A minibinder against the RNA methyltransferase RumA

The surface covered by this binder was a largely nonpolar patch where a helix of the target lay beside its strands, with a glutamate at one side and a loop methionine at the other. The target was the 23S rRNA (uracil-5-)-methyltransferase RumA from Negativicutes, and the binder was a helical protein of 69 residues. Nothing was measured in a lab: a model computed both the structures and the effect of each change.

Target sequence: MNQEQAEKLYNIALSYADLKGNETVIDAYCGTGTISLYLAQKAKHVIGIEIIPAAIENAEKNHVKNVEFHAADAADYLLQAAKKGKSADIIVLDPIRAGCSEKVIDVISEIKPKKIVYISCNVSTLARDIERLTQKGYTLQKVQPVDMFPETMHVECVALMSKVAP

Starting binder: LIQLAIAVYIALEIYRRLNPENKEKLKKYQEKLKQAIKNGDDEKIKEILEEMKKNLDPKLYEKIMKAVQ

Predicted complex (target, then binder):
């Protein structure tokens, strides 16, 4: 995915998050923190989680006051946050092609975000994970493609889910 | 038009799982739409979308189209 397409994905994700400035947002697979920094422009607080420590070291070079980054497994971090009674208004998911583990889906339901923004490179695992999230009380509100390779039907897209009925 | 068709293709993948009563019908439209997208066939895409409007449960059709629009 090139820079122009990545920016389009991030702008759609930011639009779906619809931030008013009072939200805590978790970026559960934040990589080097690019989308966390986009979110931080409009959210109250952003928590970026990434299992690869070197990616977090790079993300932290940006020194943004309202973003905290953690080198951790997403499911483990979210479980500990839920046990401590920490909440988030929005969780952003950008997993690898395998999608989210069932453990991550379960823990998201413990945190009870009002919105989930799911960035996907694999429609099949997206649909599986959306089905699992629907079983946890979330409803698909929007889905938008960003890029598509017609011959292979590889699609980059963003989905918005919320607990509010459509 | 192609952008809408791709969005509908994604939504059909999702709703096949969410609405198993209509799984086979949704799969049929999804495959037709996939081929029309691959061929760049705008007239066929329009035809498929109109067939969906006529033949799917109206509530299901509205959910799909609301998600992609």
């Amino acid at each position: 995915m090139n820079q122009e397409q990545a920016e389009k994905l991030y702008n759609i994700a930011l639009s779906y998050a619809d931030l008013k400035g009072n939200e805590t947002v978790i970026d559960a697979y934040c990589g080097t923190g690019t989308i966390s920094l986009y979110l931080a422009q409009k959210a109250k607080h952003v928590i970026g989680i990434e299992i690869i420590p070197a990616a977090i070291e790079n993300a932290e070079k940006n020194h943004v006051k309202n973003v905290e980054f953690h080198a951790a497994d997403a499911a483990d971090y979210l479980l500990q946050a839920a046990k401590k009674g920490k909440s988030a208004d929005i969780i952003v998911l950008d997993p690898i092609r395998a999608g989210c583990s069932e453990k991550v889906i379960d823990v998201i339901s413990e945190i009870k975000p009002k919105k989930i923004v799911y960035i996907s490179c694999n429609v099949s695992t997206l649909a599986r994970d959306i089905e699992r999230l629907t079983q946890k009380g979330y409803t698909l509100q929007k889905v938008q493609p960003v890029d598509m390779f017609p011959e292979t039907m590889h699609v980059e897209c963003v989905a918005l889910m919320s607990k509010v009925a459509p | 038009l192609i952008q809408l068709a791709i969005a509908v293709y994604i939504a059909l993948e999702i709703y096949r799982r969410l609405n198993p009563e209509n799984k086979e019908k949704l799969k049929k439209y999804q495959e037709k739409l996939k081929q029309a997208i691959k061929n760049g066939d705008d007239e066929k895409i329009k035809e498929i979308l109109e067939e969906m409007k006529k033949n799917l449960d109206p509530k299901l059709y509205e959910k799909i189209m609301k998600a992609v629009q």

The binder's first helix made most of the contacts, running from the target's P145 past V123 and A127 to E131. Its second helix reached the target's M153, and its fourth met a strand at V143. Below, residues numbered above 100 belong to the target, and the rest to the binder unless stated. Each mutant was compared with the reference, the best design up to that point.

The first substitution was A67V, in the fourth helix, where alanine made only a backbone hydrogen bond with V143. Predicted binding was improved, and this mutant became the reference. Valine kept the bond and added packing against L140 and Q141. Its branched side chain suits an extended backbone and probably buried more surface beside the strand.

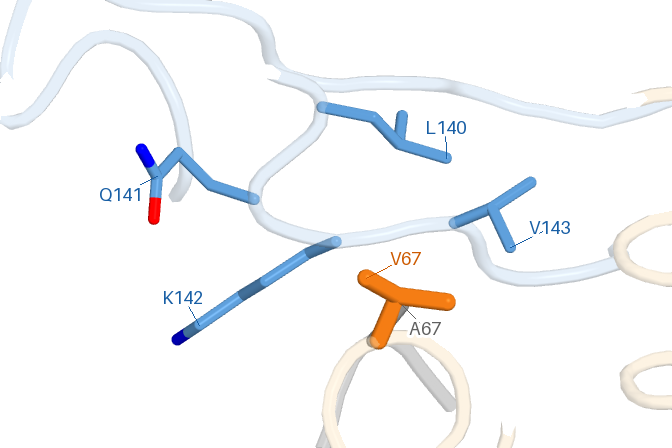
A67V beside the target's L140, Q141, K142 and V143, with the old side chain in gray, the new in orange and target residues in blue. Dashes in these pictures mark polar contacts in a single prediction; only those that persist from model to model count as bonds in the text.

A7V, D57G and V67A were made together. A7 rested on P145, D57 lay in a loop without lasting target contact, and V67 lay against L140 and Q141. This mutant was far less likely to bind, by the model, which could not place it with confidence. Reversing the earlier gain may have contributed, as may crowding at P145 or a looser loop.

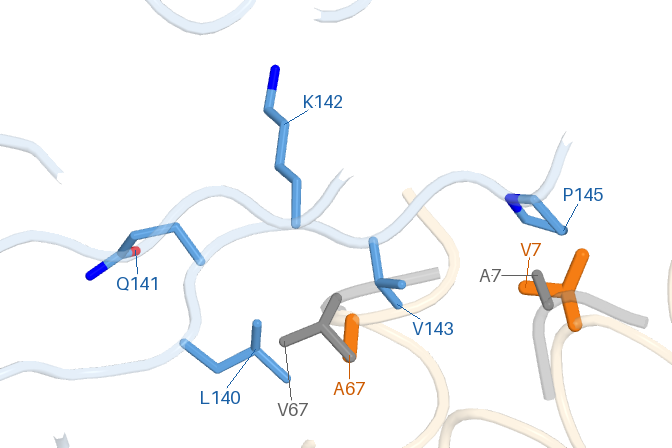
V67A and A7V with the target's L140 to V143 and P145.

L18A shortened a first-helix leucine that lay against E131 and T134. Predicted affinity was much lower. Alanine made no stable contact, suggesting that this position needed a longer nonpolar side chain to reach the target's helix.

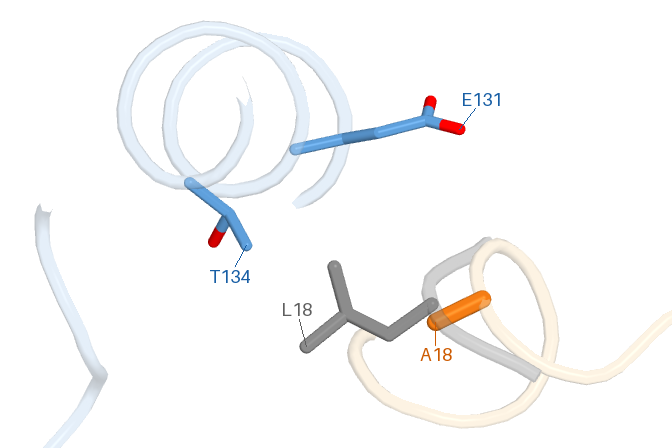
L18A near the target's E131 and T134.

Q3V, Y9L and R17N all fell in the first helix. Q3 grazed P145, Y9 leaned on M153, and R17 lay across A127, R128 and E131, forming a salt bridge with the last. The mutant was predicted to bind far more weakly. The binder shifted, with V3 brushing Q144, P145 and M148, L9 hardly reaching M153, and N17 touching only E131. Short, neutral asparagine could not replace the salt bridge, a plausible but unisolated cause.

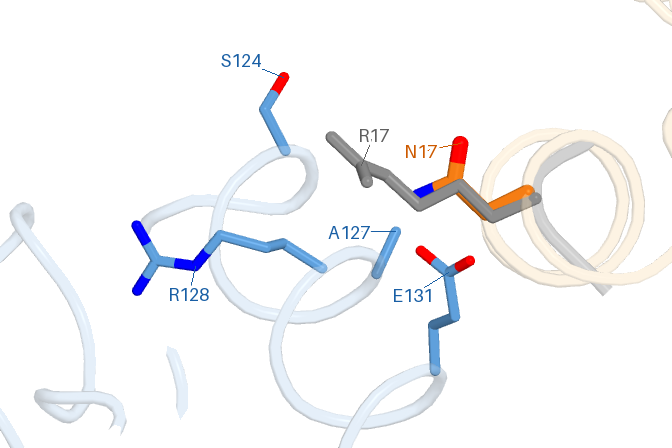
R17N with the target's S124, A127, R128 and E131.

K34W put a bulky aromatic ring in the second helix, where lysine had rested against M153. Predicted binding was greatly reduced. The binder adopted a different pose, with W34 on L140. The ring may have fitted poorly beside M153, where the slim, flexible lysine could adapt.

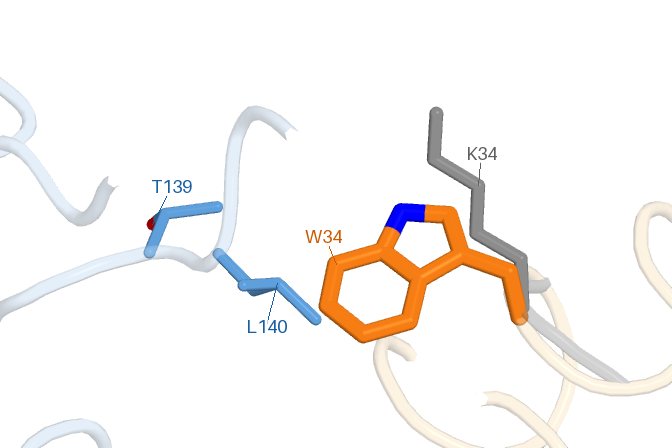
K34W near the target's T139 and L140, with the reference binder overlaid on the mutant's pose.

A7L enlarged the alanine that sat on P145. By the model, binding became much less likely. No reliable pose emerged, so there were no contacts to interpret, though leucine may have been hard to accommodate where the helix lay close to the proline.

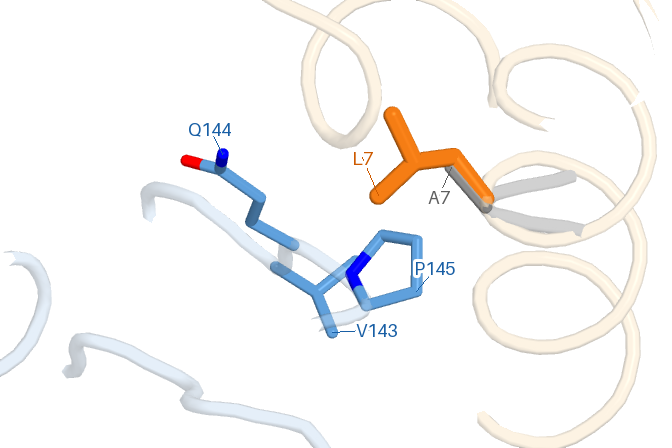
A7L overlaid on the reference pose, beside the target's V143, Q144 and P145.

I14V and R17Y changed two residues facing the target's helix. I14 sat among A127, I130 and L140, and R17 paired with E131. Predicted affinity fell sharply. The binder moved so that both new residues lay on P145 and M148, Y17 hydrogen-bonded to Q144, and I10 left V155. The original pair had probably helped hold the first helix in register.

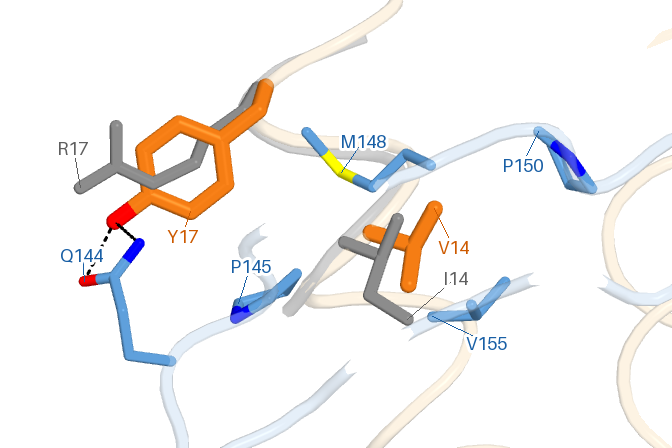
R17Y and I14V near the target's Q144, P145, M148, P150 and V155, with the reference binder overlaid on the mutant's pose.

Q3E and Y9W replaced a glutamine that skimmed P145 and the tyrosine on M153. The mutant was predicted to bind more tightly, and both substitutions entered the reference. W9 spanned V123 and M153, while E3 only brushed Q144, P145 and the target's K8, and I10 lost V143 and V155. The larger ring bridging two nonpolar residues was the likelier source of the gain, though neither change was tested alone.

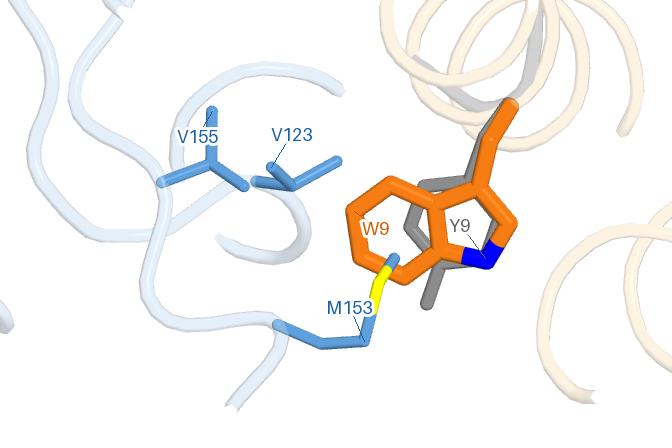
Y9W with the target's V123, M153 and V155.

W9Y, R17H and V67Y altered the ring on V123 and M153, the arginine paired with E131, and the valine beside the strand. Predicted binding was strongly reduced. Y9 lost V123, H17 touched A127 and E131 without a salt bridge, and Y67 kept L140 but lost Q141 and the backbone bond to V143. Any of these losses could have mattered.

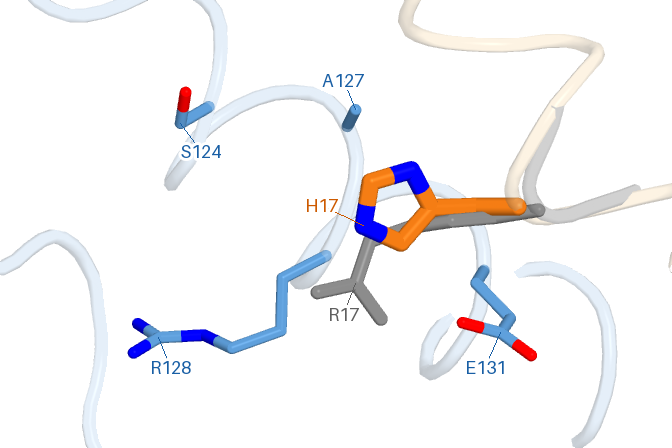
R17H with the target's S124, A127, R128 and E131.

I2R, I6V and I10V came next. I2 had no lasting contact, I6 touched P145 and V155, and I10 touched V123, P145 and C157. Predicted affinity was higher, and all three were carried into the reference. R2 grazed P150, V6 kept both partners, V10 kept only V123, and E13 lost a contact with S124. The contacts did not explain the gain, although smaller side chains may have let the helix settle more comfortably.

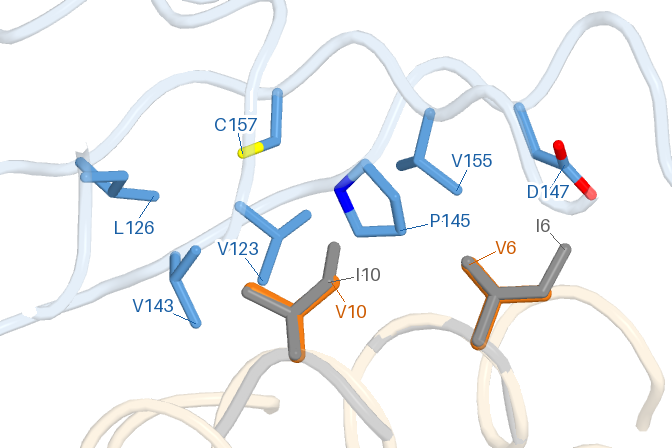
I10V and I6V among the target's V123, L126, V143, P145, D147, V155 and C157.

A7N, E13N and K38R changed residues resting on P145, V123 and M153, respectively. The model rated this mutant less likely to bind. All three kept those partners, and R38 added a hydrogen bond to the backbone of E151. V10 gained P145 and L18 gained I130, while V6 lost V155. Placing polar asparagine against the proline may have cost more than the new bond returned.

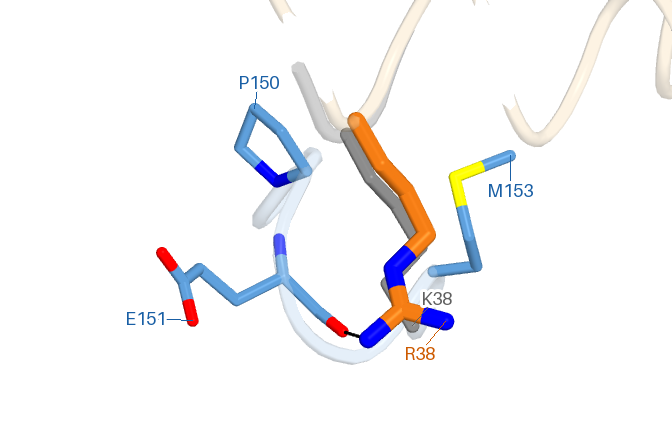
K38R beside the target's P150, E151 and M153.

E3Y, I14N and K34V replaced the glutamate skimming Q144 and P145, the isoleucine among A127, I130 and L140, and a lysine on M153. Much weaker binding was predicted. Y3 packed on P145, V146 and M148 and hydrogen-bonded to the V146 backbone, and V34 kept M153. However, N14 held only I130, E13 traded V123 for A127, R17 lost A127, and K38 lost M153. A polar amide in the nonpolar site at position 14 was a likely liability.

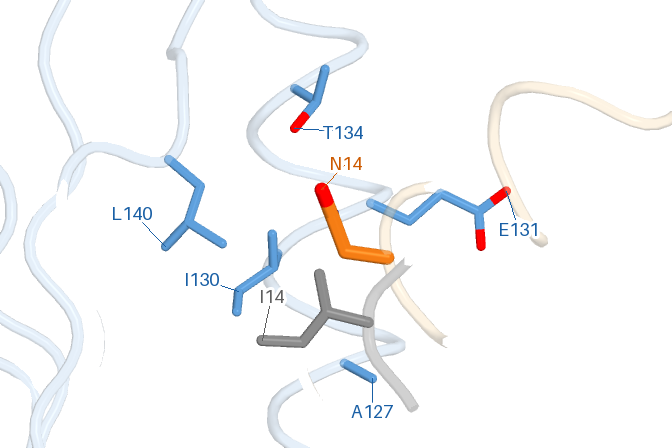
I14N with the target's A127, I130, E131, T134 and L140.

A7V, E13A and I14L acted on the residues facing P145, V123 and the hollow around I130. Predicted affinity was far lower. V7 stayed on P145, A13 only brushed V123 and A127, and L14 added L126 and V143 to the isoleucine's partners. V10 and L18 also gained contacts, while V6 lost V155. More contacts evidently did not ensure a better fit, and the cause remained unclear.

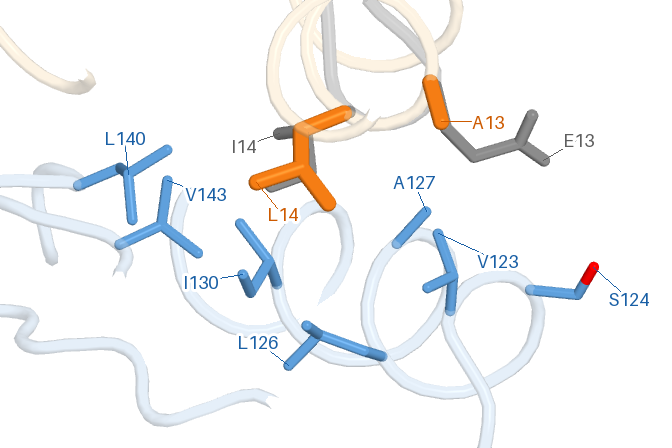
I14L and E13A with the target's V123, S124, L126, A127, I130, L140 and V143.

L18F exchanged the leucine on E131 and T134 for an aromatic residue. Predicted binding was reduced. Phenylalanine touched the same partners, so the contacts offered no explanation. Taken with L18A, the result suggested that leucine had both the reach and the shape for this spot.

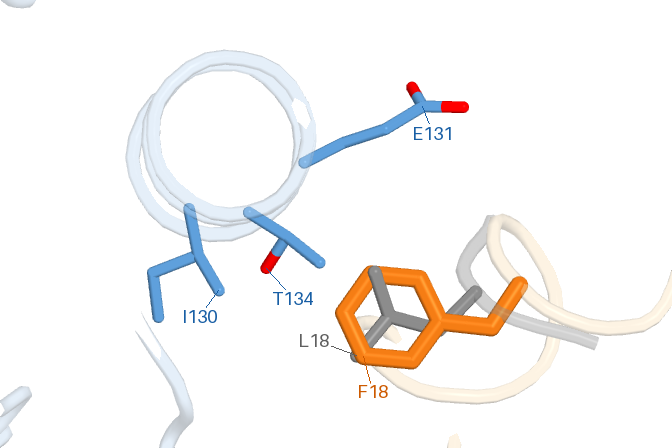
L18F with the target's I130, E131 and T134.

A7Y placed a large polar ring where alanine met P145. The mutant was predicted to bind more weakly. Y7 hydrogen-bonded to Q144 and lay on P145 and M148, and V10 and I14 gained contacts, but V6 lost P145 and V67 lost Q141. Tyrosine was less damaging than leucine had been in an earlier reference, so size alone was not the rule. Its new interactions may have partly offset disturbed packing nearby.

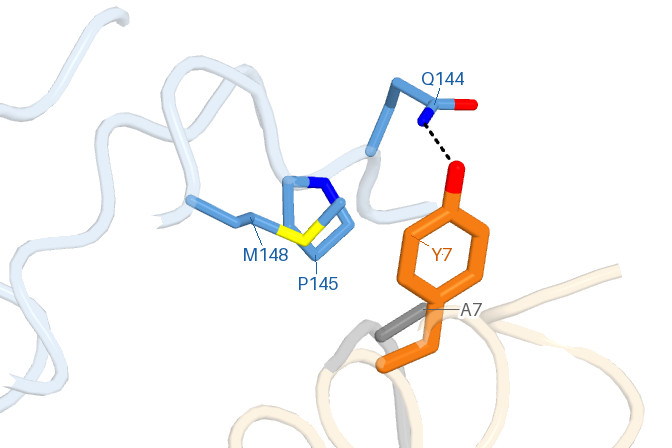
A7Y beside the target's Q144, P145 and M148.

W9Y, I14L and R17P changed the ring on V123 and M153, the isoleucine by I130, and the arginine paired with E131. The model found this mutant far less likely to bind. Y9 lost V123, L14 again added L126 and V143, and P17 touched E131 without a salt bridge. New contacts from V10, Y15 and I37 did not compensate. Proline lacks a backbone hydrogen-bond donor and may also have distorted the helix.

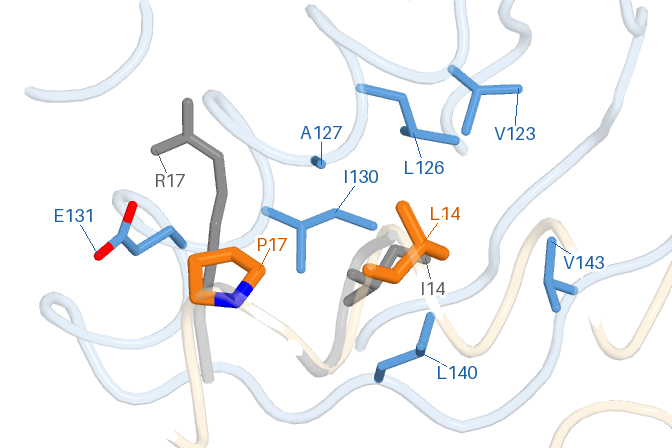
I14L and R17P with the target's V123, L126, A127, I130, E131, L140 and V143.

E13F and V67L enlarged the glutamate on V123 and the valine against L140 and Q141. Predicted affinity dropped steeply. F13 touched V123 and S124, while L67 kept the backbone bond and packed along L140 through V143. The contacts gave no clear reason, though either side chain may have been too bulky.

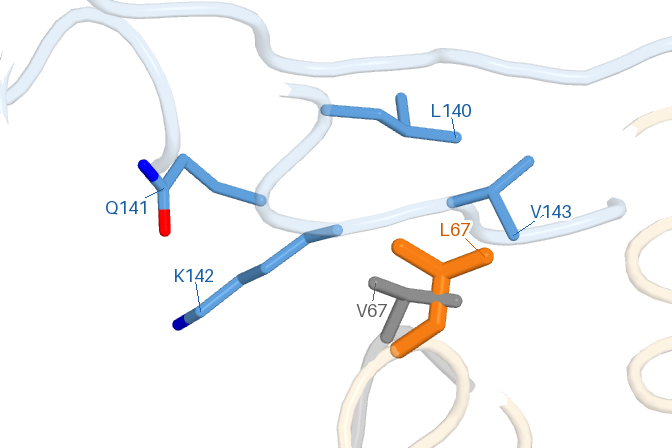
V67L along the target's L140 to V143.

R2M, I14F and I37K replaced the arginine grazing P150, the isoleucine among A127, I130 and L140, and a second-helix isoleucine on M153. Predicted binding was greatly reduced. M2 made no stable contact, F14 exchanged A127 for E131, and K37 only brushed F149. L18 lost both its partners and K38 lost M153, although E13 gained A127. The ring may have pushed L18 away, while the new charge may have disrupted packing at M153.

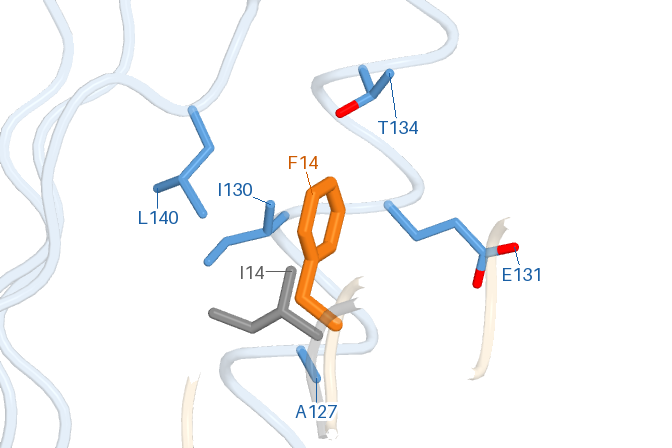
I14F with the target's A127, I130, E131, T134 and L140.

The best design overall was the reference carrying I2R, Q3E, I6V, Y9W, I10V and A67V. It was predicted to bind far more tightly than the starting binder, and its interface was modelled with confidence.

Final binder: LRELAVAVWVALEIYRRLNPENKEKLKKYQEKLKQAIKNGDDEKIKEILEEMKKNLDPKLYEKIMKVVQ

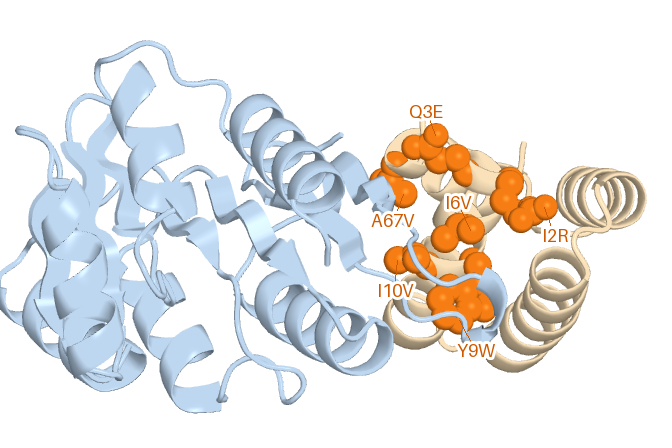
The final complex, with the target in pale blue, the binder in pale orange and side chains that differ from the start as orange spheres.

For this target, the predictions favored a first helix with compact nonpolar residues: valine at 6 against P145 and V155, alanine at 7 on P145, and valine at 10 on V123. Further along, they favored isoleucine at 14 among A127, I130 and L140, arginine at 17 for the salt bridge with E131, and leucine at 18 against E131 and T134. Tryptophan at 9 bridged V123 and M153, with E13 also on V123 and K34, I37 and K38 gathered around M153. In the fourth helix, valine at 67 combined packing with a backbone bond to V143, and K66 bonded to the backbone of P166.

The predictions argued against enlarging A7, shortening L18 or making it aromatic, and putting tryptophan at 34. Every mutant that replaced E13, I14 or R17 also fared worse, though always with other substitutions present. Extra bulk and extra contacts often accompanied weaker predicted binding, so the model seemed to favor side chains that fitted this surface without displacing their neighbors.